The target here is a hydrogenase maturation factor from the Terrabacteria group, a protein that, as the name says, helps hydrogenase enzymes mature. The chain used may be only one domain of it.

Target sequence: MCLGIPARIISERNDNDMAQVDILGVTRWVSLHMVPNAKVGDHVLVHAGFALEVISEEFARETLDLLREGGLIEDEAGELQAEPAS

The binder is a 66-residue minibinder, and this is the version everything starts from.

Starting design: SKEIIDRLIKYVEYLMRRVKKLIKQLEAKRAGGDADDEDEEMLEWLEEWYDSLERLYDEYKAKRDQ

Modelled complex:
């Protein structure tokens, strides 16, 4: 996907400017090279393993809602529904 | 729906503006002789991303007009 996806930084950056983020419920390594002031707990826009900028929690939520409504990312489905998604 | 397509177009425009601003900043840094290898790699990444955003913008604009 060529859109930025909001993520939350969940680890300190290492010596290579890499940190773990929570993105769509999955832990990924992401470069923070472009966001030198980003800290654990901040939200960032991620594309192709790089964070572009720090964003507000509200903007992150609104953007995720848009991506879900646009069919670009999956909804968080109900935990007990066994029926196949159609 | 056209409402969601309109919102996606605005998000792509936002991303294009942010990416272009960073490209210009890195280009200025290079012109000043201060860019390192990581800056060059980032510039390539941003330019490739910008091109992808332009194509997506055109796709969403076309879809909206249908």
């Amino acid at each position: 996907m060529c859109l930025g996806i909001p993520a939350r930084i969940i680890s300190e950056r290492n010596d290579n400017d890499m940190a773990q983020v929570d993105i769509l419920g999955v832990t990924r390594w992401v470069s923070l090279h472009m966001v030198p002031n980003a800290k654990v707990g901040d939200h960032v826009l991620v594309h192709a393993g790089f964070a572009l900028e720090v964003i507000s929690e509200e903007f992150a939520r609104e953007t995720l809602d848009l991506l879900r409504e646009g069919g670009l990312i999956e909804d968080e489905a109900g935990e007990l529904q066994a029926e196949p998604a159609s | 729906s056209k409402e969601i397509i309109d919102r996606l177009i605005k998000y792509v425009e936002y991303l294009m503006r942010r990416v272009k601003k960073l490209i210009k900043q890195l280009e200025a840094k290079r012109a000043g002789g201060d860019a390192d290898d990581e800056d060059e790699e980032m510039l390539e990444w941003l330019e490739e991303w910008y091109d992808s955003l332009e194509r997506l913008y055109d796709e969403y604009k076309a879809k909206r007009d249908q």

Two of its helices lie against the target. On helix 1, Ile4, Arg7, Leu8 and Tyr11 run along a target helix, touching Glu69, Leu66, Leu72, Phe59 and Thr63. Arg7 also forms a salt bridge with the target's Glu69, and Tyr11 hydrogen-bonds to the backbone of the target's Gly4. Further along, Leu15 touches the target's Leu3, Arg18 pairs with its Glu53, and Leu22 sits on its Met34 and Leu52. Helix 2 covers the other side: Met42 and Trp45 rest on the target's Phe50, Trp49 reaches Cys2, His47 and Leu52, and Ser52 and Leu56 sit by Cys2. So the surface is mostly greasy, with a few acidic side chains around it. All of this, structures and outcomes alike, is computed from predicted complexes judged at the interface; nothing has been measured.

The first design makes one substitution, Leu15 to Phe. Leu15 is on helix 1, against the target's Leu3. The change renders the binder much less sticky toward the target, by prediction, so the starting design remains the best design so far. Phe15 actually touches more, adding Gly4 and Leu45 to Leu3, and Leu53 on helix 2 picks up Cys2. Extra contacts clearly aren't the whole story; a plausible reading is that the ring is too bulky for this spot.

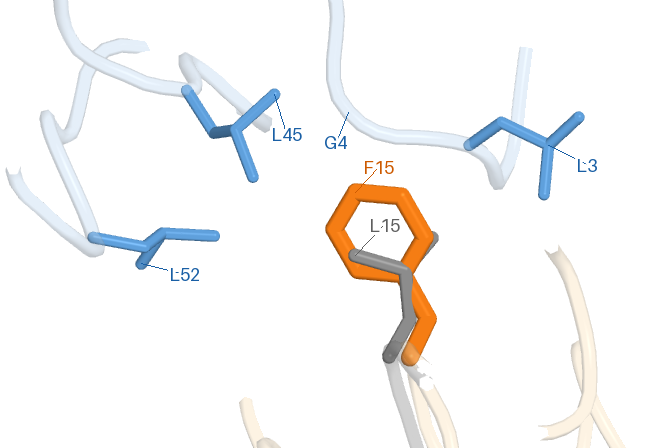
Close-up of Leu15 to Phe, with the old side chain in gray, the new one in orange and the target's Leu3, Gly4, Leu45 and Leu52 in blue. The close-ups each come from a single predicted structure, whose polar contacts are dashed; the text follows the consensus of the predictions, so the two can differ.

The next design combines Leu8 to Phe, Arg18 to Gln and Leu46 to Val. Leu8 touches the target's Leu66 and Leu72, Arg18 has its salt bridge with Glu53, and Leu46, on helix 2, only grazes Met34 and Leu52. If these three are introduced together, the predicted verdict for binding is a large impairment, and the starting design still leads. Phe8 spreads over Leu3, Leu66, Leu67, Gly70 and Leu72, Gln18 still touches Glu53 but without the salt bridge, and Val46 has no steady contact. The contacts don't say which change does the damage.

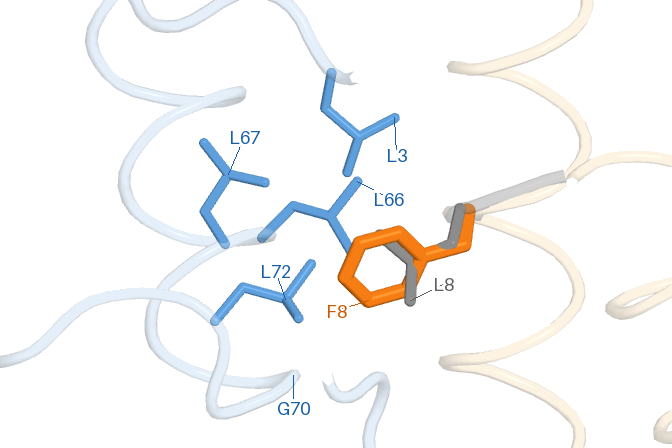
Close-up of Leu8 to Phe, with the target's Leu3, Leu66, Leu67, Gly70 and Leu72.

Another trio goes onto the starting design: Tyr14 to His, Met42 to Ile and Trp45 to Met. Tyr14 hydrogen-bonds to the target's Glu53 and touches Phe59, Met42 sits on His33, Met34 and Phe50, and Trp45 lies on Phe50. On the matter of this trio, predicted binding is about unaffected, and the best design so far doesn't change. His14 keeps Phe59 but not the hydrogen bond, Ile42 keeps all three of its neighbors, and Met45 adds Ala48 to Phe50. Probably the greasy contacts on helix 2 survive because one nonpolar side chain replaces another.

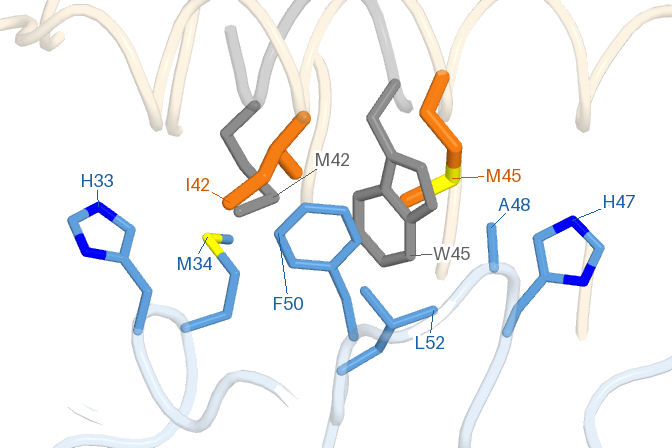
Close-up of Met42 to Ile and Trp45 to Met, with the target's His33, Met34, His47, Ala48, Phe50 and Leu52.

Next come Tyr14 to His, Leu15 to Asn and Glu38 to Ile, again on the starting design. Tyr14 and Leu15 have the contacts already described, and Glu38, on helix 2, touches the target's His33. Taken as a set, these substitutions appear to favor binding in the prediction, so this becomes the best design so far and all three are carried forward. His14 keeps both the hydrogen bond to Glu53 and the contact with Phe59. Asn15 still touches Leu3 and now hydrogen-bonds to the backbone of Gly4, while Ile38 only brushes His33. Elsewhere, Tyr11 gains Leu67, Val12 gains Leu3, and Arg18 trades its salt bridge for a hydrogen bond to the backbone of Leu52. Leu8 lets go of Leu72. The polar Asn may help by satisfying the loop backbone, but the three changes can't be separated here.

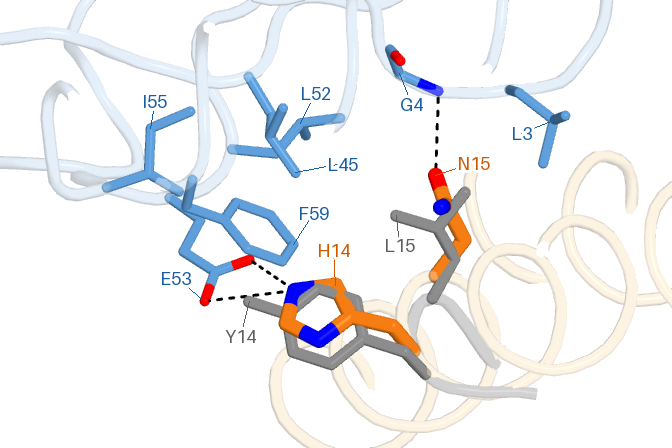
Close-up of Tyr14 to His and Leu15 to Asn, with the target's Leu3, Gly4, Leu45, Leu52, Glu53, Ile55 and Phe59.

On that new background, Leu22 to Met is tried alone. Leu22 is on helix 1 and touches the target's Met34 and Leu52. The substitution renders the binder less sticky toward the target, as modelled, and isn't kept. Met22 touches the same two residues, so the contacts don't explain the loss; the longer, floppier side chain may simply fit less well.

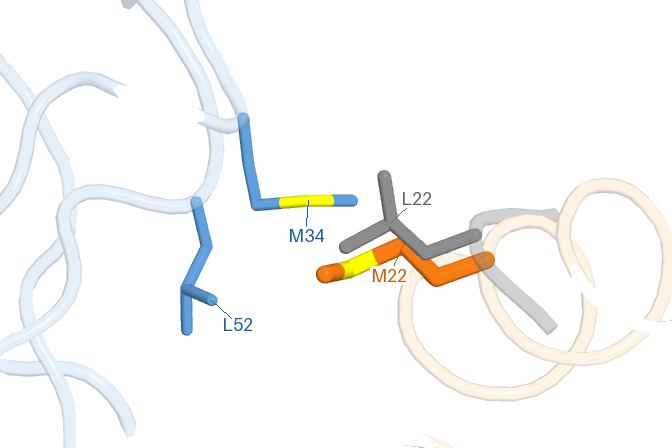
Close-up of Leu22 to Met, with the target's Met34 and Leu52.

The following design carries Leu8 to Ser, Ser52 to Tyr and Leu53 to Gln. Leu8 touches the target's Leu66, while Ser52 and Leu53, on helix 2, both touch Cys2. If all three are introduced, the expected verdict for binding is a large impairment, and the best design so far stands. The binder can no longer be placed with confidence, so there are no new contacts worth reading. Two of the changes put polar side chains where greasy ones were, which is a likely contributor, though none can be blamed individually.

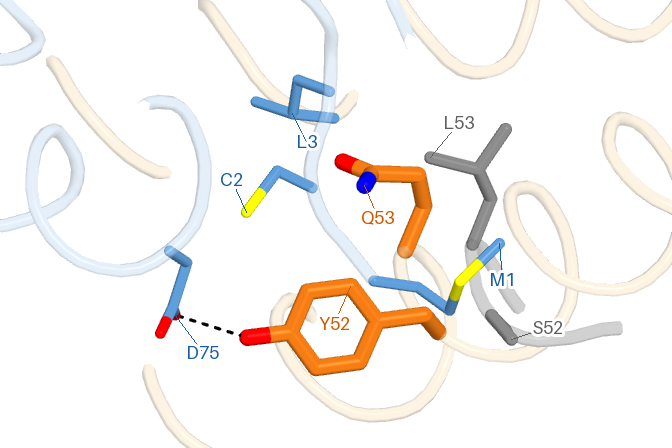
Close-up of Ser52 to Tyr and Leu53 to Gln, with the target's Met1, Cys2, Leu3 and Asp75.

Met42 to Ile now gets a design to itself. Met42 touches the target's Met34 and Phe50. On this matter, predicted binding is about unaffected, and Met42 stays in the best design so far. Ile42 holds both residues and adds His33, which fits the idea that this spot mainly asks for a mid-sized nonpolar side chain.

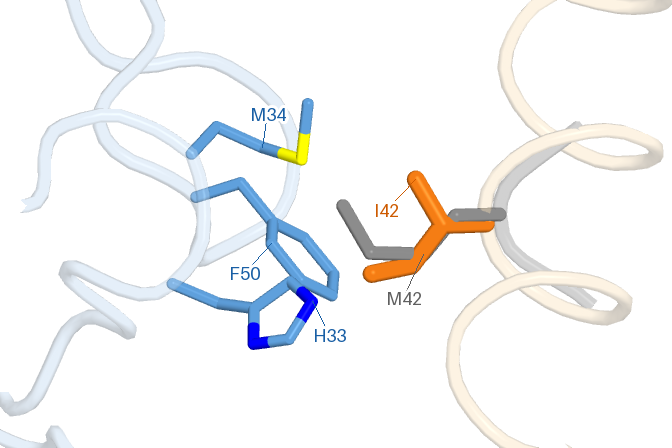
Close-up of Met42 to Ile, with the target's His33, Met34 and Phe50.

Then Ile5 to Leu, Arg18 to Val and Glu48 to Arg go in together. Ile5 and Glu48 have no steady contact with the target; Arg18 touches Glu53 and hydrogen-bonds to the backbone of Leu52. Taken as a set, they appear to be about binding-neutral in the prediction, and none is kept. Leu5 and Arg48 still make no steady contact, and Val18 touches Glu53 but has no polar group to replace the lost hydrogen bond. That bond may be worth little, unless another change is compensating.

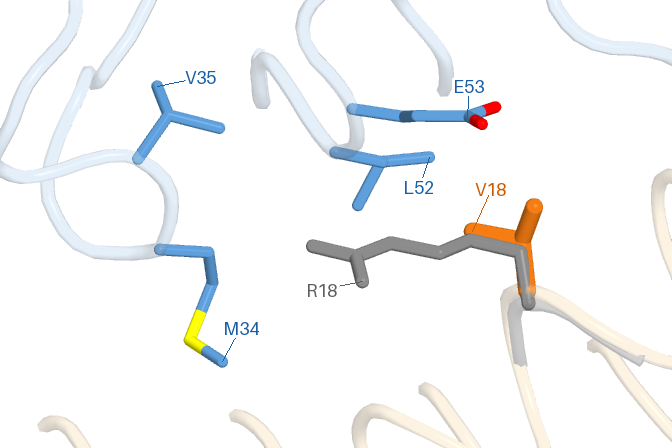
Close-up of Arg18 to Val, with the target's Met34, Val35, Leu52 and Glu53.

The next helix 1 set is Arg7 to Leu, Val12 to Pro and Leu22 to Phe. Arg7 touches the target's Leu66 and pairs with Glu69, Val12 touches Leu3, and Leu22 covers Met34 and Leu52. Together they render the binder much less sticky toward the target, by prediction, and the best design so far is unchanged. No trustworthy placement comes out, so the new contacts can't be read. Proline tends to break helices, which makes it a reasonable suspect, but the loss of Arg7's charge and the bulkier Phe22 are there too.

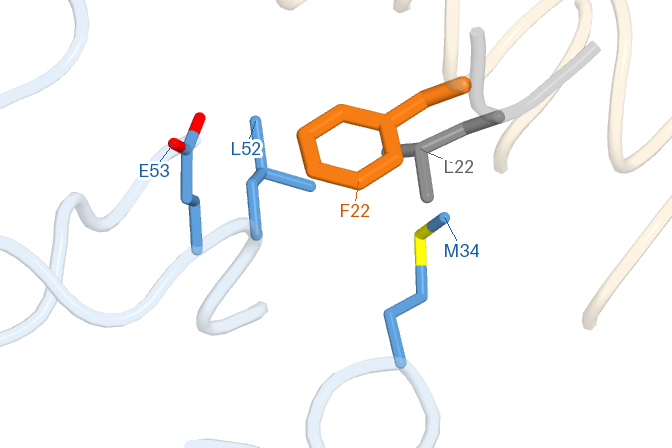
Close-up of Leu22 to Phe, with the target's Met34, Leu52 and Glu53.

Val12 to Phe is a single substitution at that same Val12, which touches the target's Leu3. If it is introduced, the predicted verdict for binding is a large impairment, and Val12 stays. Phe12 keeps Leu3 and reaches Leu72, but Tyr11 and Asn15 both lose Leu3, and Leu53 loses Cys2. The larger ring probably crowds its neighbors off the surface.

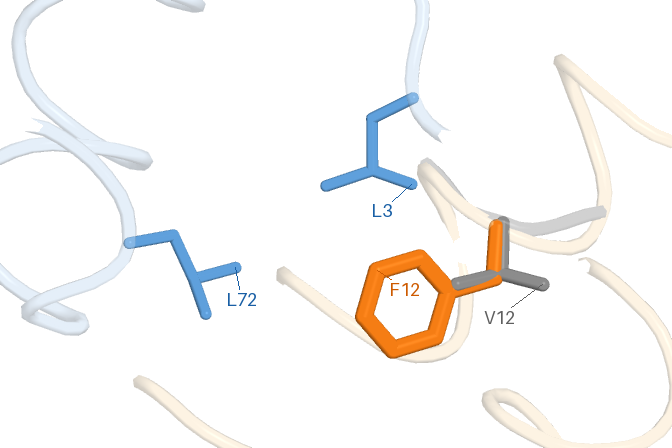
Close-up of Val12 to Phe, with the target's Leu3 and Leu72.

Ile4 to Val is also made alone. Ile4, near the start of helix 1, touches the target's Glu69. On this one, modelled binding is about unaffected, and Ile4 is retained. Val4 makes the same contact, as might be expected from such a small trim between similar side chains.

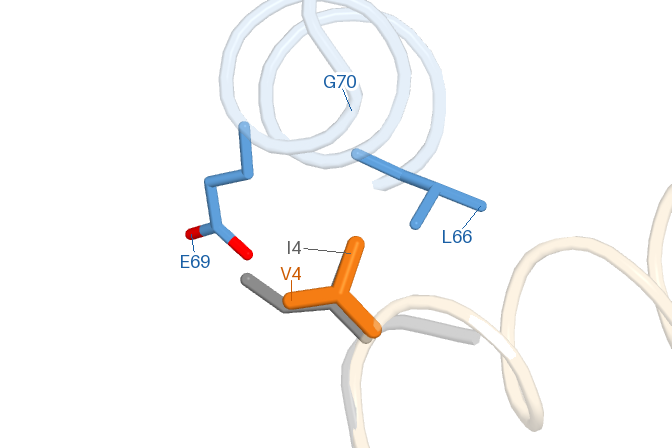
Close-up of Ile4 to Val, with the target's Leu66, Glu69 and Gly70.

Now Tyr11 to Val, His14 to Leu and Arg18 to Lys are combined. Tyr11 is touching the target's Leu3, Leu45, Phe59, Thr63, Leu66 and Leu67 as well as hydrogen-bonding to the backbone of Gly4. His14 hydrogen-bonds to Glu53 and touches Phe59, and Arg18 has its contacts at Leu52 and Glu53. Taken as a set, these appear to strongly disfavor binding in the prediction, so the best design so far is untouched. Val11 only skims Leu3, Thr63 and Leu66, Leu14 keeps just Phe59, and Lys18 forms a salt bridge with Glu53 while touching Leu45. Losing Tyr11's ring and hydroxyl is the most visible gap, though His14 loses its polar contact too.

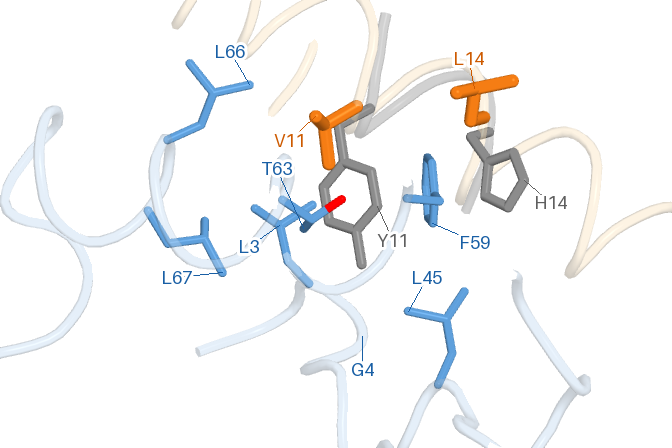
Close-up of Tyr11 to Val and His14 to Leu, with the target's Leu3, Gly4, Leu45, Phe59, Thr63, Leu66 and Leu67.

Trp49 to Leu is made by itself on helix 2. Trp49 touches the target's Cys2, His47 and Leu52 and hydrogen-bonds to the backbone of Cys2. The change renders the binder stickier toward the target, as predicted, and Leu49 is carried forward in the new best design so far. Leu49 keeps Cys2 and His47 but gives up Leu52 and the hydrogen bond. In return, Asn15 touches and hydrogen-bonds to His47, and His14 now touches Glu53 as well. The smaller side chain may let the neighbors settle better.

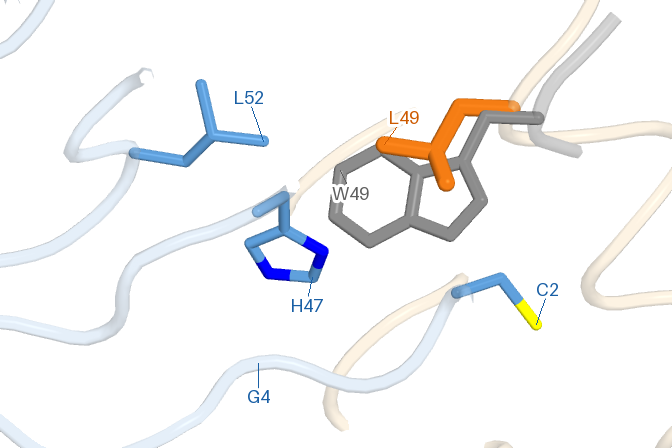
Close-up of Trp49 to Leu, with the target's Cys2, Gly4, His47 and Leu52.

On that background, Asn15 to His is tried. Asn15 touches the target's Leu3 and His47, with hydrogen bonds to His47 and to the backbone of Gly4. If it is introduced, the computed verdict for binding is a large impairment, and Asn15 stays. His15 keeps Leu3 and the Gly4 bond and touches Gly4, but His47 is gone. Met42 gains His33, while Tyr11 loses Leu66, Val12 loses Leu3 and Leu46 loses Leu52. As with Phe at this position, a bulkier ring seems hard to accommodate.

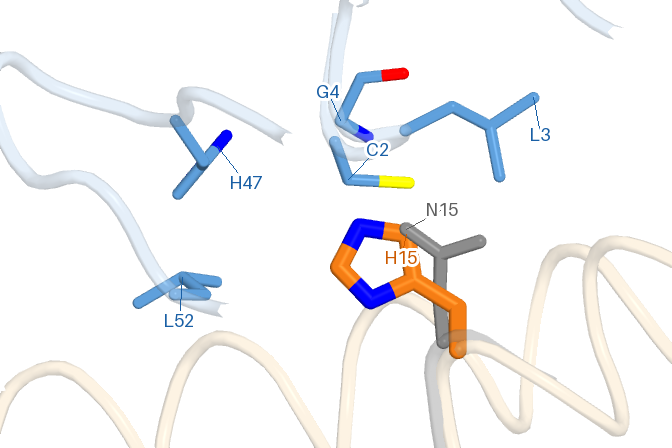
Close-up of Asn15 to His, with the target's Cys2, Leu3, Gly4, His47 and Leu52.

A further trio is Arg7 to Glu, Tyr11 to Thr and Leu22 to Val. Arg7 pairs with the target's Glu69 and touches Leu66, Tyr11 has its broad set of contacts, and Leu22 touches Met34 and Leu52. On the matter of this trio, predicted binding suffers badly, and nothing is kept. The whole binder shifts. Glu7 has no steady contact, Thr11 keeps only Leu3, and Val22 only Met34. His14 loses Glu53 and Phe59, while Asn15 hydrogen-bonds to Glu53 and Arg18 moves to Met34. Putting a negative charge near Glu69 likely hurts, but the shrunken Tyr11 position may matter as much.

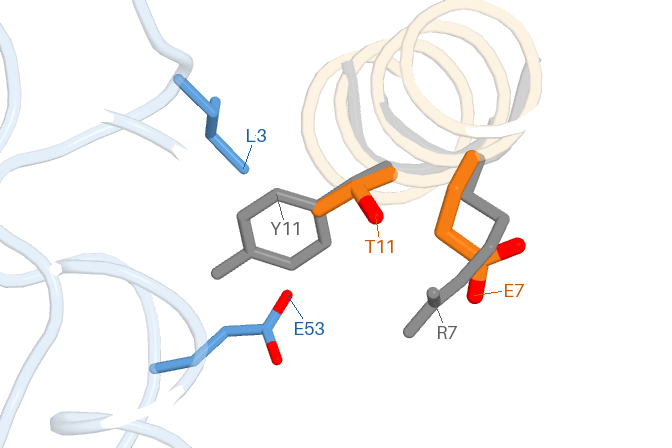
Close-up of Tyr11 to Thr and Arg7 to Glu, with the old binder laid onto the new pose and the target's Leu3 and Glu53.

Arg7 to His, Arg18 to Tyr and Leu26 to Lys come next, all on helix 1. Arg7 and Arg18 have the contacts already given, and Leu26 touches the target's Met34. Taken as a set, they appear to strongly disfavor binding in the prediction, and the best design so far holds. Again the binder has no dependable placement, so the contacts can't assign blame. A charged Lys in place of a greasy Leu beside Met34 is one plausible problem among three.

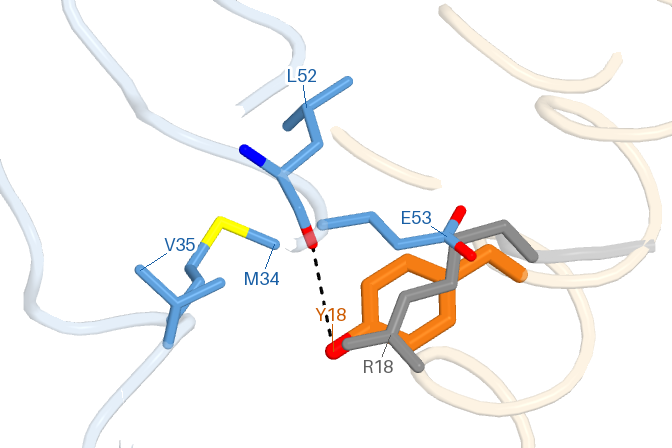
Close-up of Arg18 to Tyr, with the target's Met34, Val35, Leu52 and Glu53.

Arg18 to Gln is made alone. Arg18 touches the target's Glu53 and hydrogen-bonds to the backbone of Leu52. The substitution renders the binder about equally sticky toward the target, by prediction, so Arg18 stays. Gln18 makes the same contacts, which suggests that a full positive charge isn't essential here.

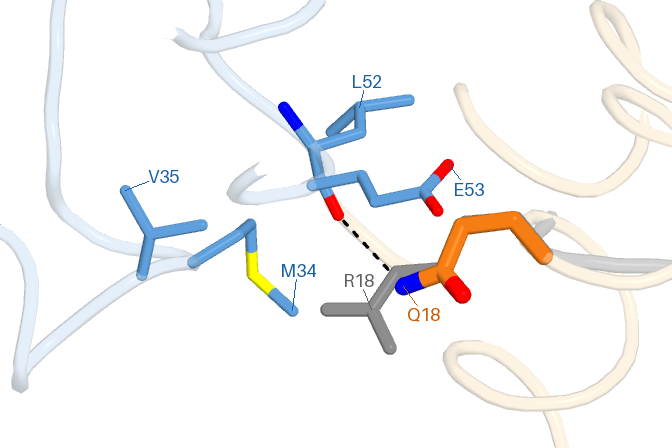
Close-up of Arg18 to Gln, with the target's Met34, Val35, Leu52 and Glu53.

That leaves the design with Tyr14 to His, Leu15 to Asn, Glu38 to Ile and Trp49 to Leu as the overall best, predicted to bind better than the starting design, with a confidently modelled interface.

Final design: SKEIIDRLIKYVEHNMRRVKKLIKQLEAKRAGGDADDIDEEMLEWLEELYDSLERLYDEYKAKRDQ

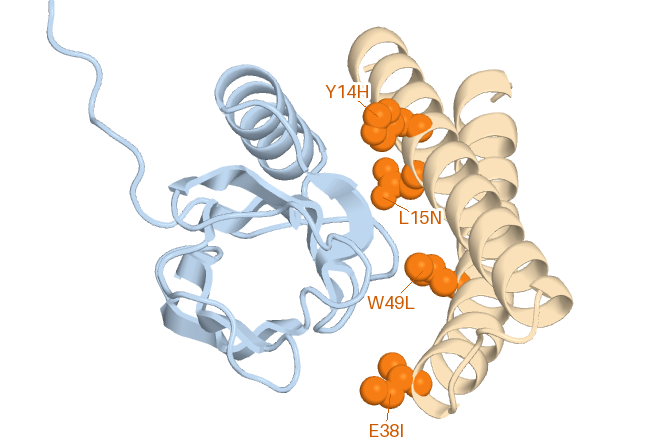
The whole final complex, with the target in pale blue, the binder in pale orange and the side chains that differ from the start as orange spheres.

So what does this target want? The predictions favor a greasy core framed by a few well-placed polar contacts. On helix 1, keep Tyr11, which covers the most target residues and reaches the Gly4 backbone; both designs that shrink it do much worse, though always alongside other changes. Keep Val12 small, since Phe alone is costly there. At position 15, a compact polar Asn looks favorable, while the rings of Phe and His are each costly alone. Leu22 is the best choice seen against Met34 and Leu52, and even Met is a step down. Arg7 suits the acidic Glu69, and Leu8 suits Leu66, but their replacements were only tested in groups, so those two lessons are softer. His14 is compatible with the best design, though its own share of the gain is unknown.

On helix 2, Leu49 is favored over Trp beside Cys2 and His47, and Met42 can be Met or Ile against Met34 and Phe50. Nonpolar side chains also look sensible at Trp45 and Leu53. Positions 4 and 18 are forgiving: Val works about as well as Ile at 4, and Gln about as well as Arg at 18. What to avoid, on these predictions, is extra bulk at 12 and 15, and, more tentatively, negative charge near Glu69, polar swaps in the greasy patches and proline within helix 1. A longer contact list is no guarantee of a better design.